The starting design is an antibody Fv set against TusB, a sulfurtransferase complex subunit from Thalassotalea. The structures and binding effects described here are all computed, and none comes from measurement.

Target sequence: MLHIIRQSPFQQDISHELACLLTSHDEVVLIDDGVYFCQCLHLQLLLDKSKTVYLVQEHAQARGISAAKGTLGITFDELSTLILEANKTLTWQT

Starting design: VH: EVQLQQSGTVLARPGASVKMSCEASGYTFTSFYMHWVKQRPGQGLEWIGAIDTRKGFTSYIQKFKGKAKLTAVTSTTSVYMELSSLTNEDSAVYYCTLDGDGSEEGYWGQGTLVTVSA VL: EIVLTQSPVTLSVTPGDSVSLSCRASRDINNALHWFQQTSHESPRLLIKYASQLVSGIPSRFSGSGSGTDFTLSINSVETEDFGMYFCQQGLDAQWTFGGGTKLEIK

Predicted starting complex, target first:
């Protein structure tokens, strides 16, 4: 399953709920305000469960955020590929 | 016991391209990020970028965008780096390394020496 | 960009001496600082991760300390195999940065 995280952990912290659902086969992508997970200690809860955590590089750059260790910054084309290849997606947004 | 085996020394001319390989072996090659690092003679270490070995997604530092191209072949657990439009500034040792994900030993390849000369 | 400044550039010692190497970050990186050793013509070897965690198989004469912006690698009773280059690396960001290195050489 691909988890698409659009909301900031500082606005509503979903990290505990998400960590309970994640398996080692799940993927995570941080987009929009979800890139603020790179400044949150709770990102480690996600990294402990999923070894595949991406972020959209342009969204991080627009917010002045550096990608955190354990994540990989991807392009919009790569995001599109990730979504199209996913069997199931779950979007986390307010 | 993860091992990273890199391809051999390359001698190249300015303007050419070179493609080097890094092959991972061992039971723990489920790590998805392979990093590449440049070291010029007598100088420090410079990060080039990383690749997700399962999806082939890449991230580069700005300096190496358009210079370096990382690709992965999932069937052989191999990653390749191509350097294009070579100049003398590209003469260096290039290392592949895995992100230390919890098995933690910071596995590094032995390095590939690239020498660019007219 | 996080800049790491290592000092001294060169440190000349006799085997048996105890030494400390400094790494200073341009901004707060919490404990996300790793130390590498590189002996002549070899790839870097990870010694210390997260400022103070000794990597398995590394001799206990190596230790690390610090947090925030100031970090120290200590070697208690330097042995002949310890001479070489030492680099710090910040592990806060997905884009790695390295310090310029400290050369530990025999006096």
């Amino acid at each position: 399953m691909l988890h698409i995280i659009r909301q900031s952990p500082f606005q509503q912290d979903i990290s505990h709920e998400l960590a309970c659902l994640l398996t080692s086969h799940d993927e995570v992508v941080l987009i929009d305000d979800g890139v603020y997970f790179c400044q949150c200690l709770h990102l480690q809860l996600l990294l402990d469960k999923s070894k595949t955590v991406y972020l959209v590089q342009e969204h991080a750059q627009a917010r002045g955020i550096s990608a955190a260790k354990g994540t990989l910054g991807i392009t919009f084309d790569e995001l599109s590929t990730l979504i199209l290849e996913a069997n199931k997606t779950l979007t986390w947004q307010t | 016991e993860v091992q990273l085996q890199q391809s051999g020394t390359v001698l190249a001319r300015p303007g050419a391209s070179v493609k080097m390989s890094c092959e991972a072996s061992g039971y723990t090659f489920t790590s998805f990020y392979m990093h590449w690092v440049k070291q010029r003679p007598g100088q420090g270490l410079e990060w080039i970028g990383a690749i997700d070995t399962r999806k082939g997604f890449t991230s580069y530092i700005q300096k190496f965008k358009g210079k370096a191209k990382l690709t992965a072949v999932t069937s052989t657990t191999s990653v390749y780096m191509e350097l294009s439009s070579l100049t003398n500034e590209d003469s260096a040792v290039y290392y592949c390394t895995l992100d230390g994900d919890g098995s933690e030993e910071g596995y590094w390849g032995q390095g590939t020496l690239v020498t660019v000369s007219a | 960009e996080i800049v790491l400044t290592q000092s001294p550039v060169t440190l000349s010692v006799t085997p048996g001496d105890s030494v400390s190497l400094s790494c200073r970050a341009s901004r707060d990186i919490n404990n996300a600082l790793h130390w590498f050793q590189q002996t002549s013509h070899e790839s870097p070897r990870l010694l210390i991760k997260y400022a103070s965690q000794l990597v398995s198989g590394i001799p206990s004469r190596f230790s690390g300390s610090g947090s925030g912006t100031d970090f120290t690698l200590s070697i208690n009773s330097v042995e002949t195999e310890d001479f070489g280059m030492y680099f710090c690396q910040q592990g806060l960001d997905a884009q790695w940065t390295f310090g310029g290195g400290t050369k530990l050489e025999i006096k």

Numbering runs sequentially along each chain. Binder residues carry the label VH or VL, and unlabelled residues belong to the target.

CDR-H2 lies across the target's strand residues Tyr54, Leu72 and Ile74 and the neighbouring helical residues. VH Phe57 packs into this patch, while VH Lys55 forms salt bridges with Glu27 and Glu85. VH Tyr33 rests on Thr71 and Leu72. The loop from Ser66 to Gly70 is held by backbone hydrogen bonds from CDR-L3 and by a salt bridge between VH Asp99 and Lys69. This is the first working design, against which replacements are judged.

The first design combines VH Phe57Leu with VL Leu92Ile, and the likely result is a large loss in affinity. No reliable pose emerges. The phenylalanine lies against Tyr54, Ile74, Glu78, Thr81 and Leu82, a span that leucine may be too small to cover. Isoleucine, branched close to the main chain, could also disturb the backbone hydrogen bond from VL Leu92 to Lys69.

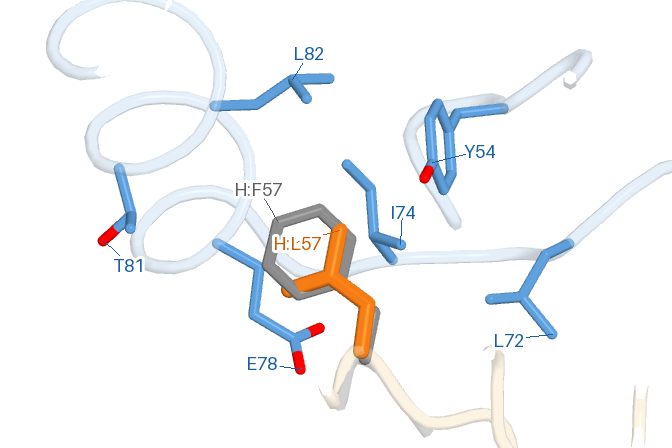
VH Phe57Leu beside Tyr54, Ile74 and Leu82, with the old side chain gray, the new one orange and target residues blue. Here and below, any dashes link polar atoms that lie close in one sampled model; the text follows the consensus of the predictions, so the two can differ.

For the VH Tyr33Val and VH Asp52Trp design, the interface is predicted to bind far worse. The complex cannot be placed with confidence. Valine lacks the hydroxyl with which tyrosine reaches the Val53 backbone, and tryptophan may be too bulky for the spot where aspartate hydrogen-bonds to Tyr54.

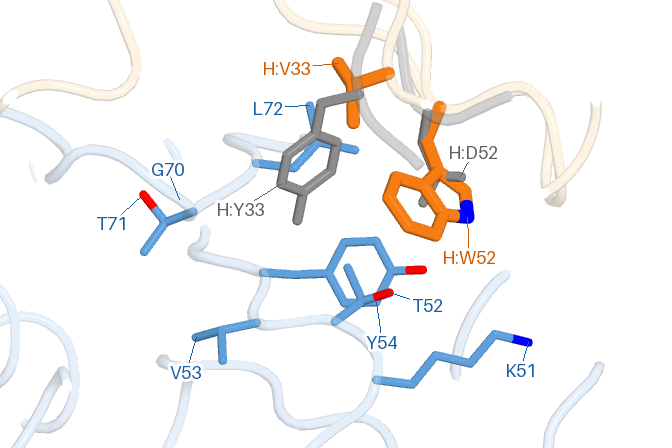
VH Tyr33Val and VH Asp52Trp near Val53, Tyr54 and Leu72.

The computed outcome of VH Ala50Ile with VH Phe57His is a large loss of engagement. The pose is uncertain. VH Ala50 only grazes Leu72, yet may have little room to grow, and histidine brings a smaller, more polar ring to a mostly hydrophobic patch.

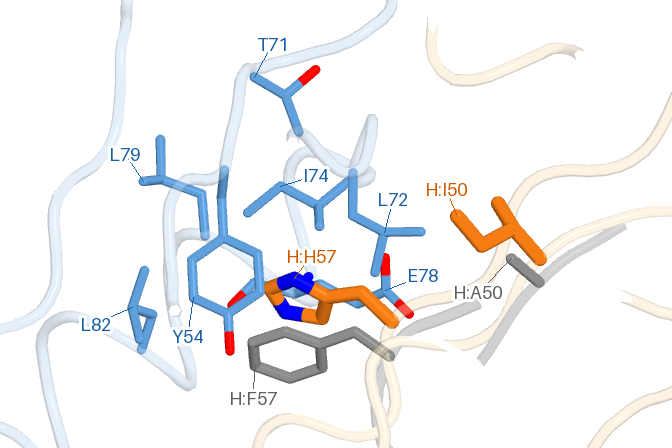
VH Phe57His and VH Ala50Ile, overlaid on the earlier pose, near Tyr54, Leu72 and Ile74.

With VH Arg54Thr and VH Lys55Phe, the binder may well hold the target much less avidly. No dependable arrangement is found. The arginine hydrogen-bonds to Thr52, and the lysine pairs with Glu27 and Glu85. Phenylalanine can offer those carboxylates neither a charge nor a hydrogen bond, which plausibly contributes.

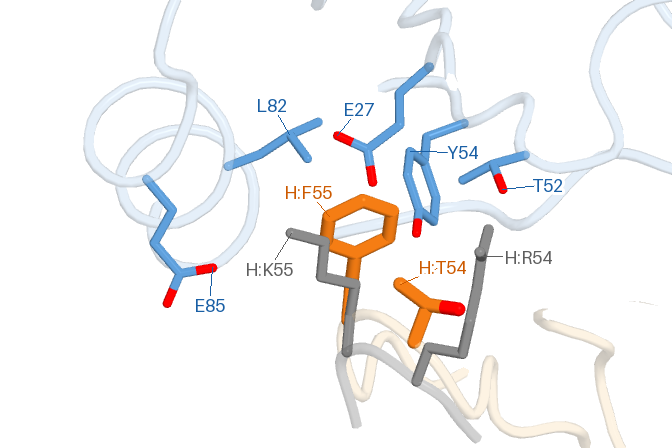
VH Lys55Phe and VH Arg54Thr, overlaid on the earlier pose, near Glu27, Thr52 and Glu85.

Together, VL His34Glu and VL Ala94Ile appear strongly detrimental to predicted binding. Where histidine merely brushes Lys69, glutamate forms a salt bridge, but VH Asp99 loses its own bridge to that lysine. VH Asp101 gains one with Lys51, and isoleucine keeps alanine's packing and backbone hydrogen bond with Ala67. These contacts do not explain so large a drop.

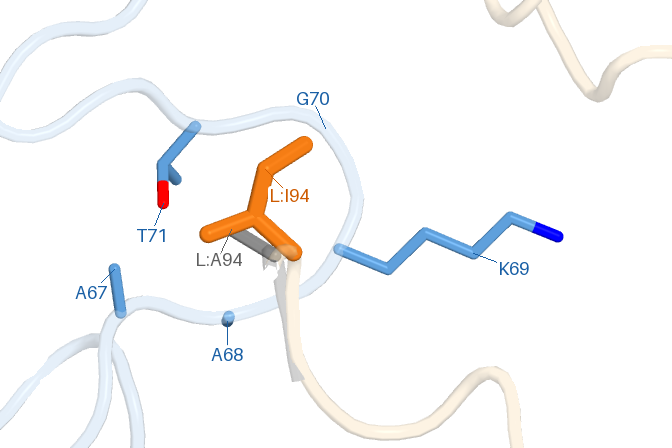
VL Ala94Ile beside the target segment from Ala67 to Thr71.

Pairing VH Tyr33Leu with VL Ala94Val probably brings a gain in affinity. Leucine keeps the packing on Leu72 but gives up Thr71 and the hydrogen bond to Val53, and VH Arg54 lets go of Thr52. Valine preserves both interactions with Ala67. An aliphatic side chain may fit better against Leu72, although the contacts show no clear source for the gain. Both replacements enter the working design.

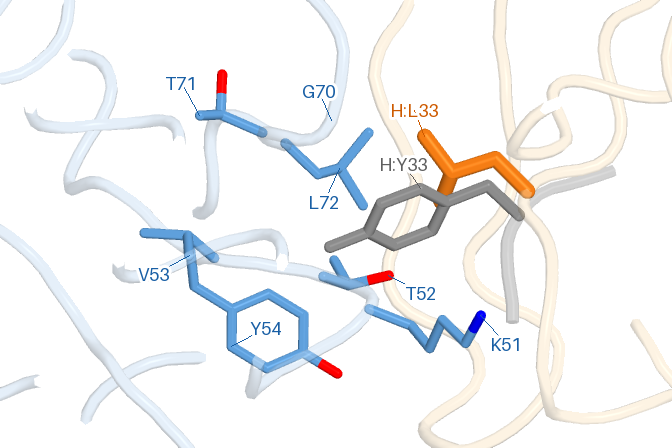
VH Tyr33Leu near Val53, Thr71 and Leu72.

The design carrying VH Asp52Ser and VH Phe57His is expected to bind far worse. Its position on the target is unresolved. Serine shortens a side chain that contacts Tyr54, but suspicion falls more on the loss of VH Phe57, which has now accompanied a steep decline alongside three different partners.

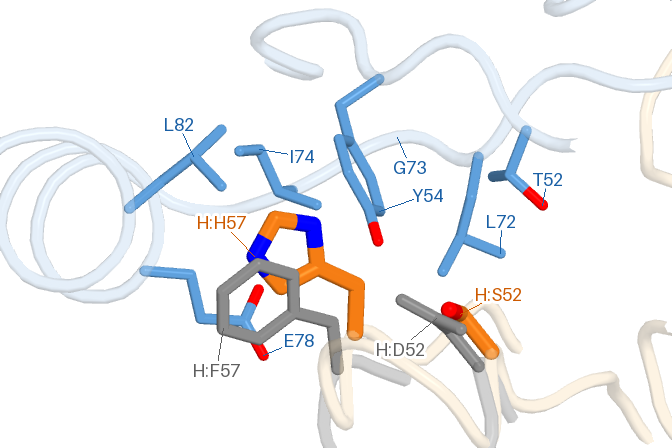
VH Phe57His and VH Asp52Ser, overlaid on the earlier pose, near Tyr54, Ile74 and Leu82.

For VH Ser31His with VH Arg54Gln, the modelled outcome is a severe loss of engagement. No pose can be trusted. In the working design, VH Arg54 forms a salt bridge with Glu27 and a hydrogen bond to Tyr54, and neutral glutamine cannot keep the charge pair. Histidine also adds bulk where serine just reaches Lys51.

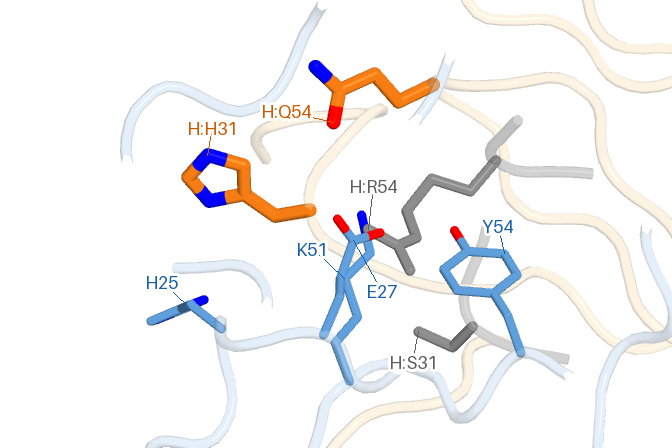
VH Arg54Gln and VH Ser31His near Glu27, Lys51 and Tyr54.

With VH Gly56Leu and VH Ser59Val, binding is likely to be much less avid. The prediction settles on no clear complex. The glycine sits at the edge of Glu78, and the serine packs on Leu72. Glycine often permits a tight turn, so leucine might distort the loop that presents VH Phe57.

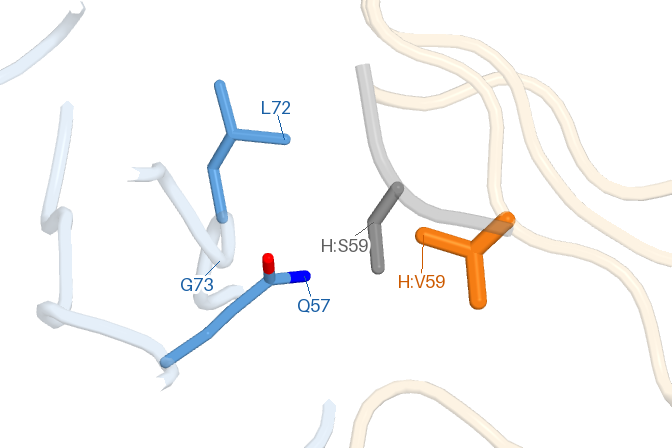
VH Ser59Val near Gln57, Leu72 and Gly73.

VH Phe32Tyr with VH Lys55His appears beneficial to predicted binding. Histidine exchanges lysine's salt bridges for hydrogen bonds to the same Glu27 and Glu85, and packs on Glu27, Tyr54 and Leu82. A polar ring seems well suited to this border between acidic and hydrophobic surface. Tyrosine lightly touches Lys51, where phenylalanine has no steady contact.

Nearby, VH Ser31 gains packing on Lys51 and VH Leu33 on Gly70, while VH Arg54 loses its packing on Glu27 and VH Thr58 its backbone hydrogen bond to Glu78. The two replacements cannot be credited separately, and both are carried forward.

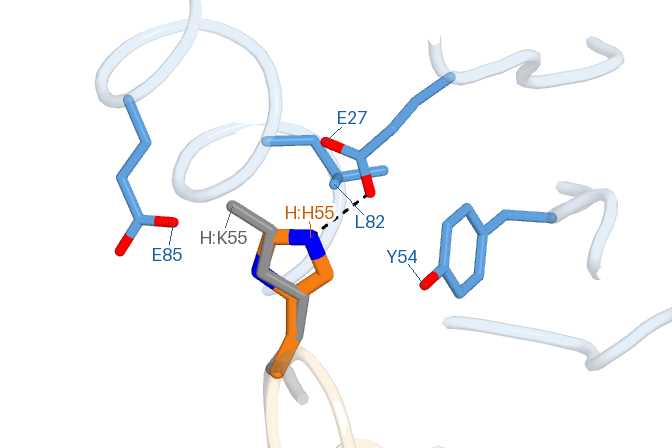
VH Lys55His among Glu27, Tyr54, Leu82 and Glu85.

VH Phe57Tyr with VL Arg27Gln probably means a large loss in affinity. The binder has no convincing placement. VL Arg27 makes only a glancing contact with Ser66, so the central ring is the likelier cause. Its snug patch may not accommodate even an added hydroxyl.

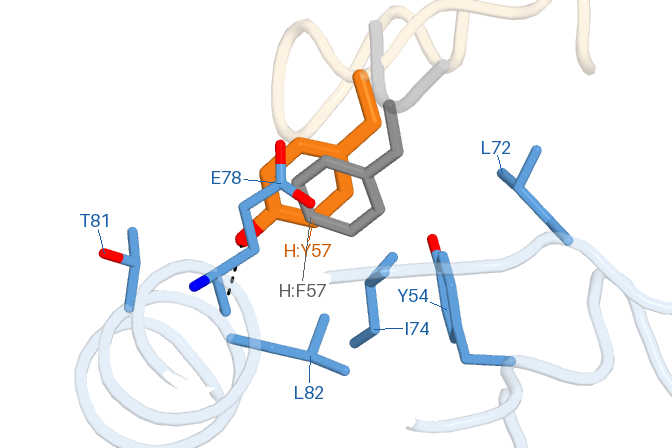
VH Phe57Tyr beside Tyr54, Ile74, Glu78 and Leu82.

For the VH Thr58Leu and VH Asp101Lys design, the computed interface binds far worse. The docking is indeterminate. The threonine only skims Leu72, Gly73 and Glu78, whereas the aspartate forms a salt bridge with Lys51. Reversing its charge would be expected to turn attraction into repulsion.

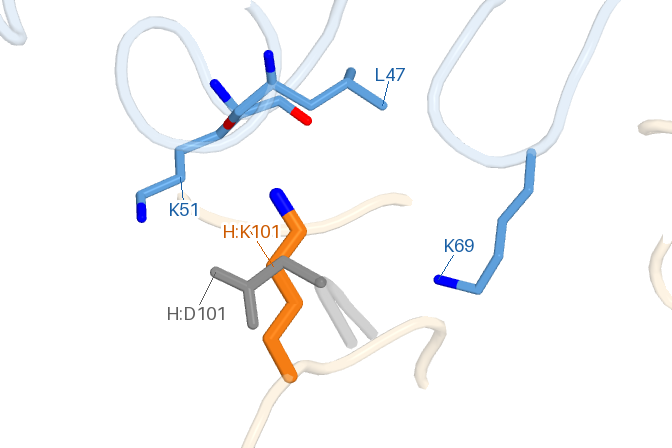
VH Asp101Lys, overlaid on the earlier pose, near Lys51 and Lys69.

When VH Thr58Leu is instead joined by VH Asp99Ile, the predicted outcome is a large loss of engagement. Again there is no credible pose. Isoleucine cannot replace aspartate's salt bridge with Lys69. However, this design and the previous one share a leucine next to VH Phe57, so neither loss can be assigned to charge alone.

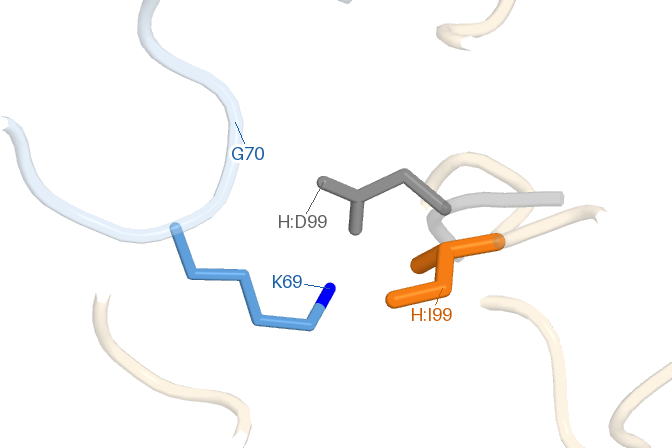
VH Asp99Ile, overlaid on the earlier pose, near Lys69 and Gly70.

With VH Tyr32Arg and VH Leu33Lys, the binder may well grip the target far more weakly. Its orientation remains in doubt. Arginine would place a positive charge near Lys51, and lysine would put another where leucine packs on Thr52, Gly70 and Leu72. Repulsion and the cost of burying a charge are both plausible.

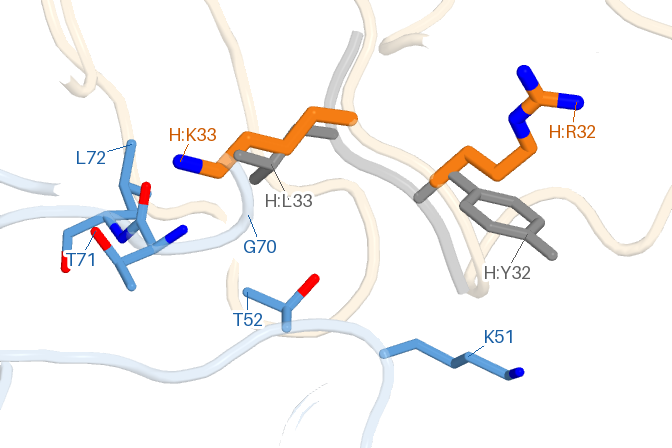
VH Leu33Lys and VH Tyr32Arg, overlaid on the earlier pose, near Lys51, Thr52 and Leu72.

VH Asp52Glu with VH Ser59Phe appears highly detrimental to modelled binding. The binder adopts a different pose. Glutamate packs on Leu21 instead of Tyr54, and phenylalanine on Leu90 and Trp92 instead of Leu72. Both side chains are larger than those they replace, which suggests that the original site lacks room for one or both.

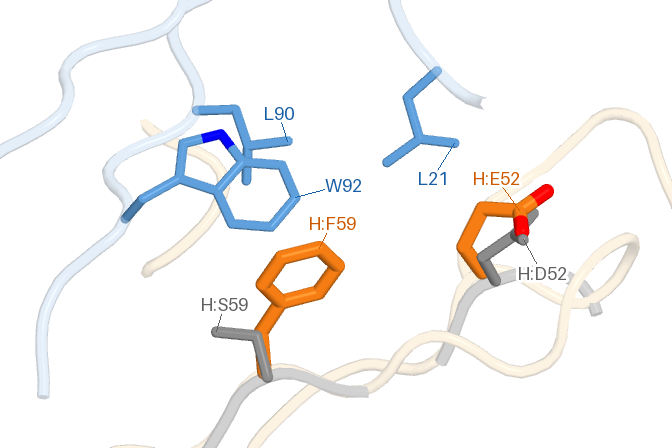
VH Ser59Phe and VH Asp52Glu near Leu21, Leu90 and Trp92, with the two designs superimposed.

The probable effect of VH Leu33Tyr with VH Asp52Asn is a large loss in affinity. Tyrosine recovers its hydrogen bond to the Val53 backbone and keeps Leu72, but lacks leucine's packing on Thr52 and Gly70. Asparagine preserves aspartate's contacts with Tyr54, while VH Asp99 loses its bridge to Lys69. The result is consistent with a preference for leucine at VH 33, and shows that an extra hydrogen bond need not improve a design.

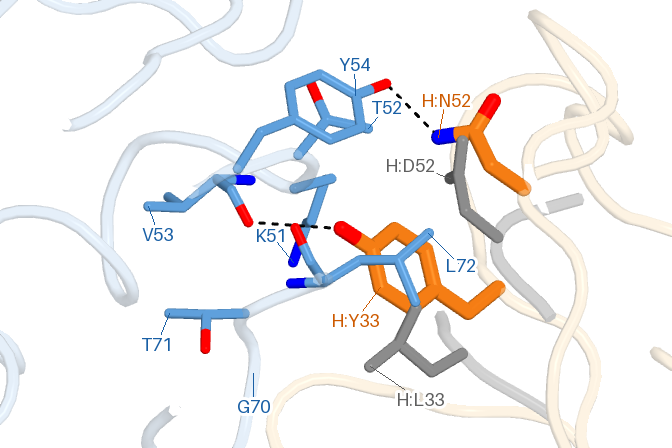
VH Leu33Tyr and VH Asp52Asn near Val53, Tyr54 and Leu72.

For the VH Asp52Ala and VL Asp93Gln design, the interface is predicted to bind better. Alanine gives up the hydrogen bond to Tyr54 but still packs against it, perhaps sparing the cost of burying a carboxylate. VL Asp93 only skirts the loop from Ser66 to Lys69, whereas the longer glutamine packs on Ser66 and hydrogen-bonds to it. VH Ser31 also gains a backbone hydrogen bond to Thr52, and VH Tyr32 now packs on Lys51. Either replacement could account for the gain, and both are kept.

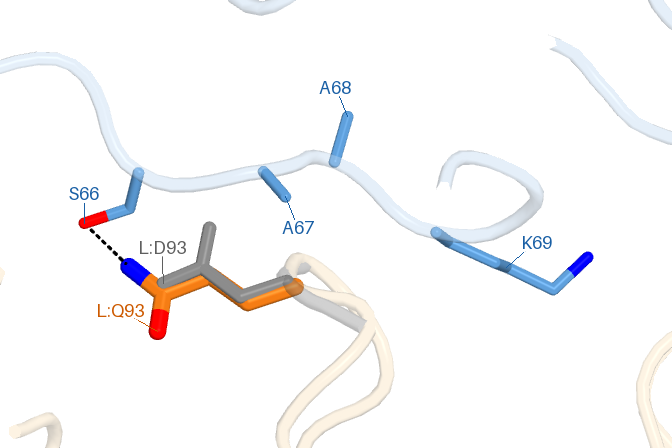
VL Asp93Gln beside Ser66, Ala67, Ala68 and Lys69.

This last working design is the best overall, with a confidently modelled interface and far better predicted binding than the start. It carries VH Phe32Tyr, VH Tyr33Leu, VH Asp52Ala, VH Lys55His, VL Asp93Gln and VL Ala94Val.

Final design: VH: EVQLQQSGTVLARPGASVKMSCEASGYTFTSYLMHWVKQRPGQGLEWIGAIATRHGFTSYIQKFKGKAKLTAVTSTTSVYMELSSLTNEDSAVYYCTLDGDGSEEGYWGQGTLVTVSA VL: EIVLTQSPVTLSVTPGDSVSLSCRASRDINNALHWFQQTSHESPRLLIKYASQLVSGIPSRFSGSGSGTDFTLSINSVETEDFGMYFCQQGLQVQWTFGGGTKLEIK

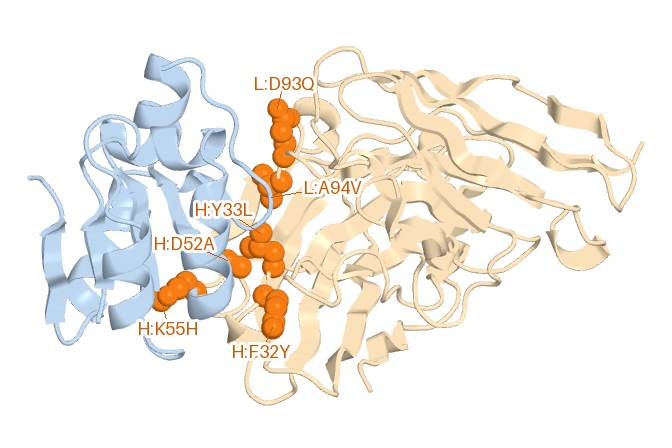
The whole final complex, with the target pale blue, the binder pale orange and side chains that differ from the start as orange spheres.

Because every design changes two residues, the preferences at single positions remain inferences. The predictions favor a hydrophobic centre, with phenylalanine at VH 57 against Tyr54, Ile74 and Leu82, leucine at VH 33 against Leu72, and small side chains at VH 52 and VH 59. At the acidic edge, they favor arginine at VH 54 for Glu27, and histidine at VH 55 to both hydrogen-bond and pack. Lys51 is met by VH Ser31 and VH Tyr32. The loop from Ser66 to Lys69 suits backbone hydrogen bonds from VL Leu92, VL Val94 and VH Gly100, supported by glutamine at VL 93.

The predictions argue against replacing VH Phe57, even conservatively, and against adding bulk at VH 50, 52, 56, 58 or 59. They also disfavor removing the polar partners of Glu27 and Glu85, or bringing positive charge close to Lys51.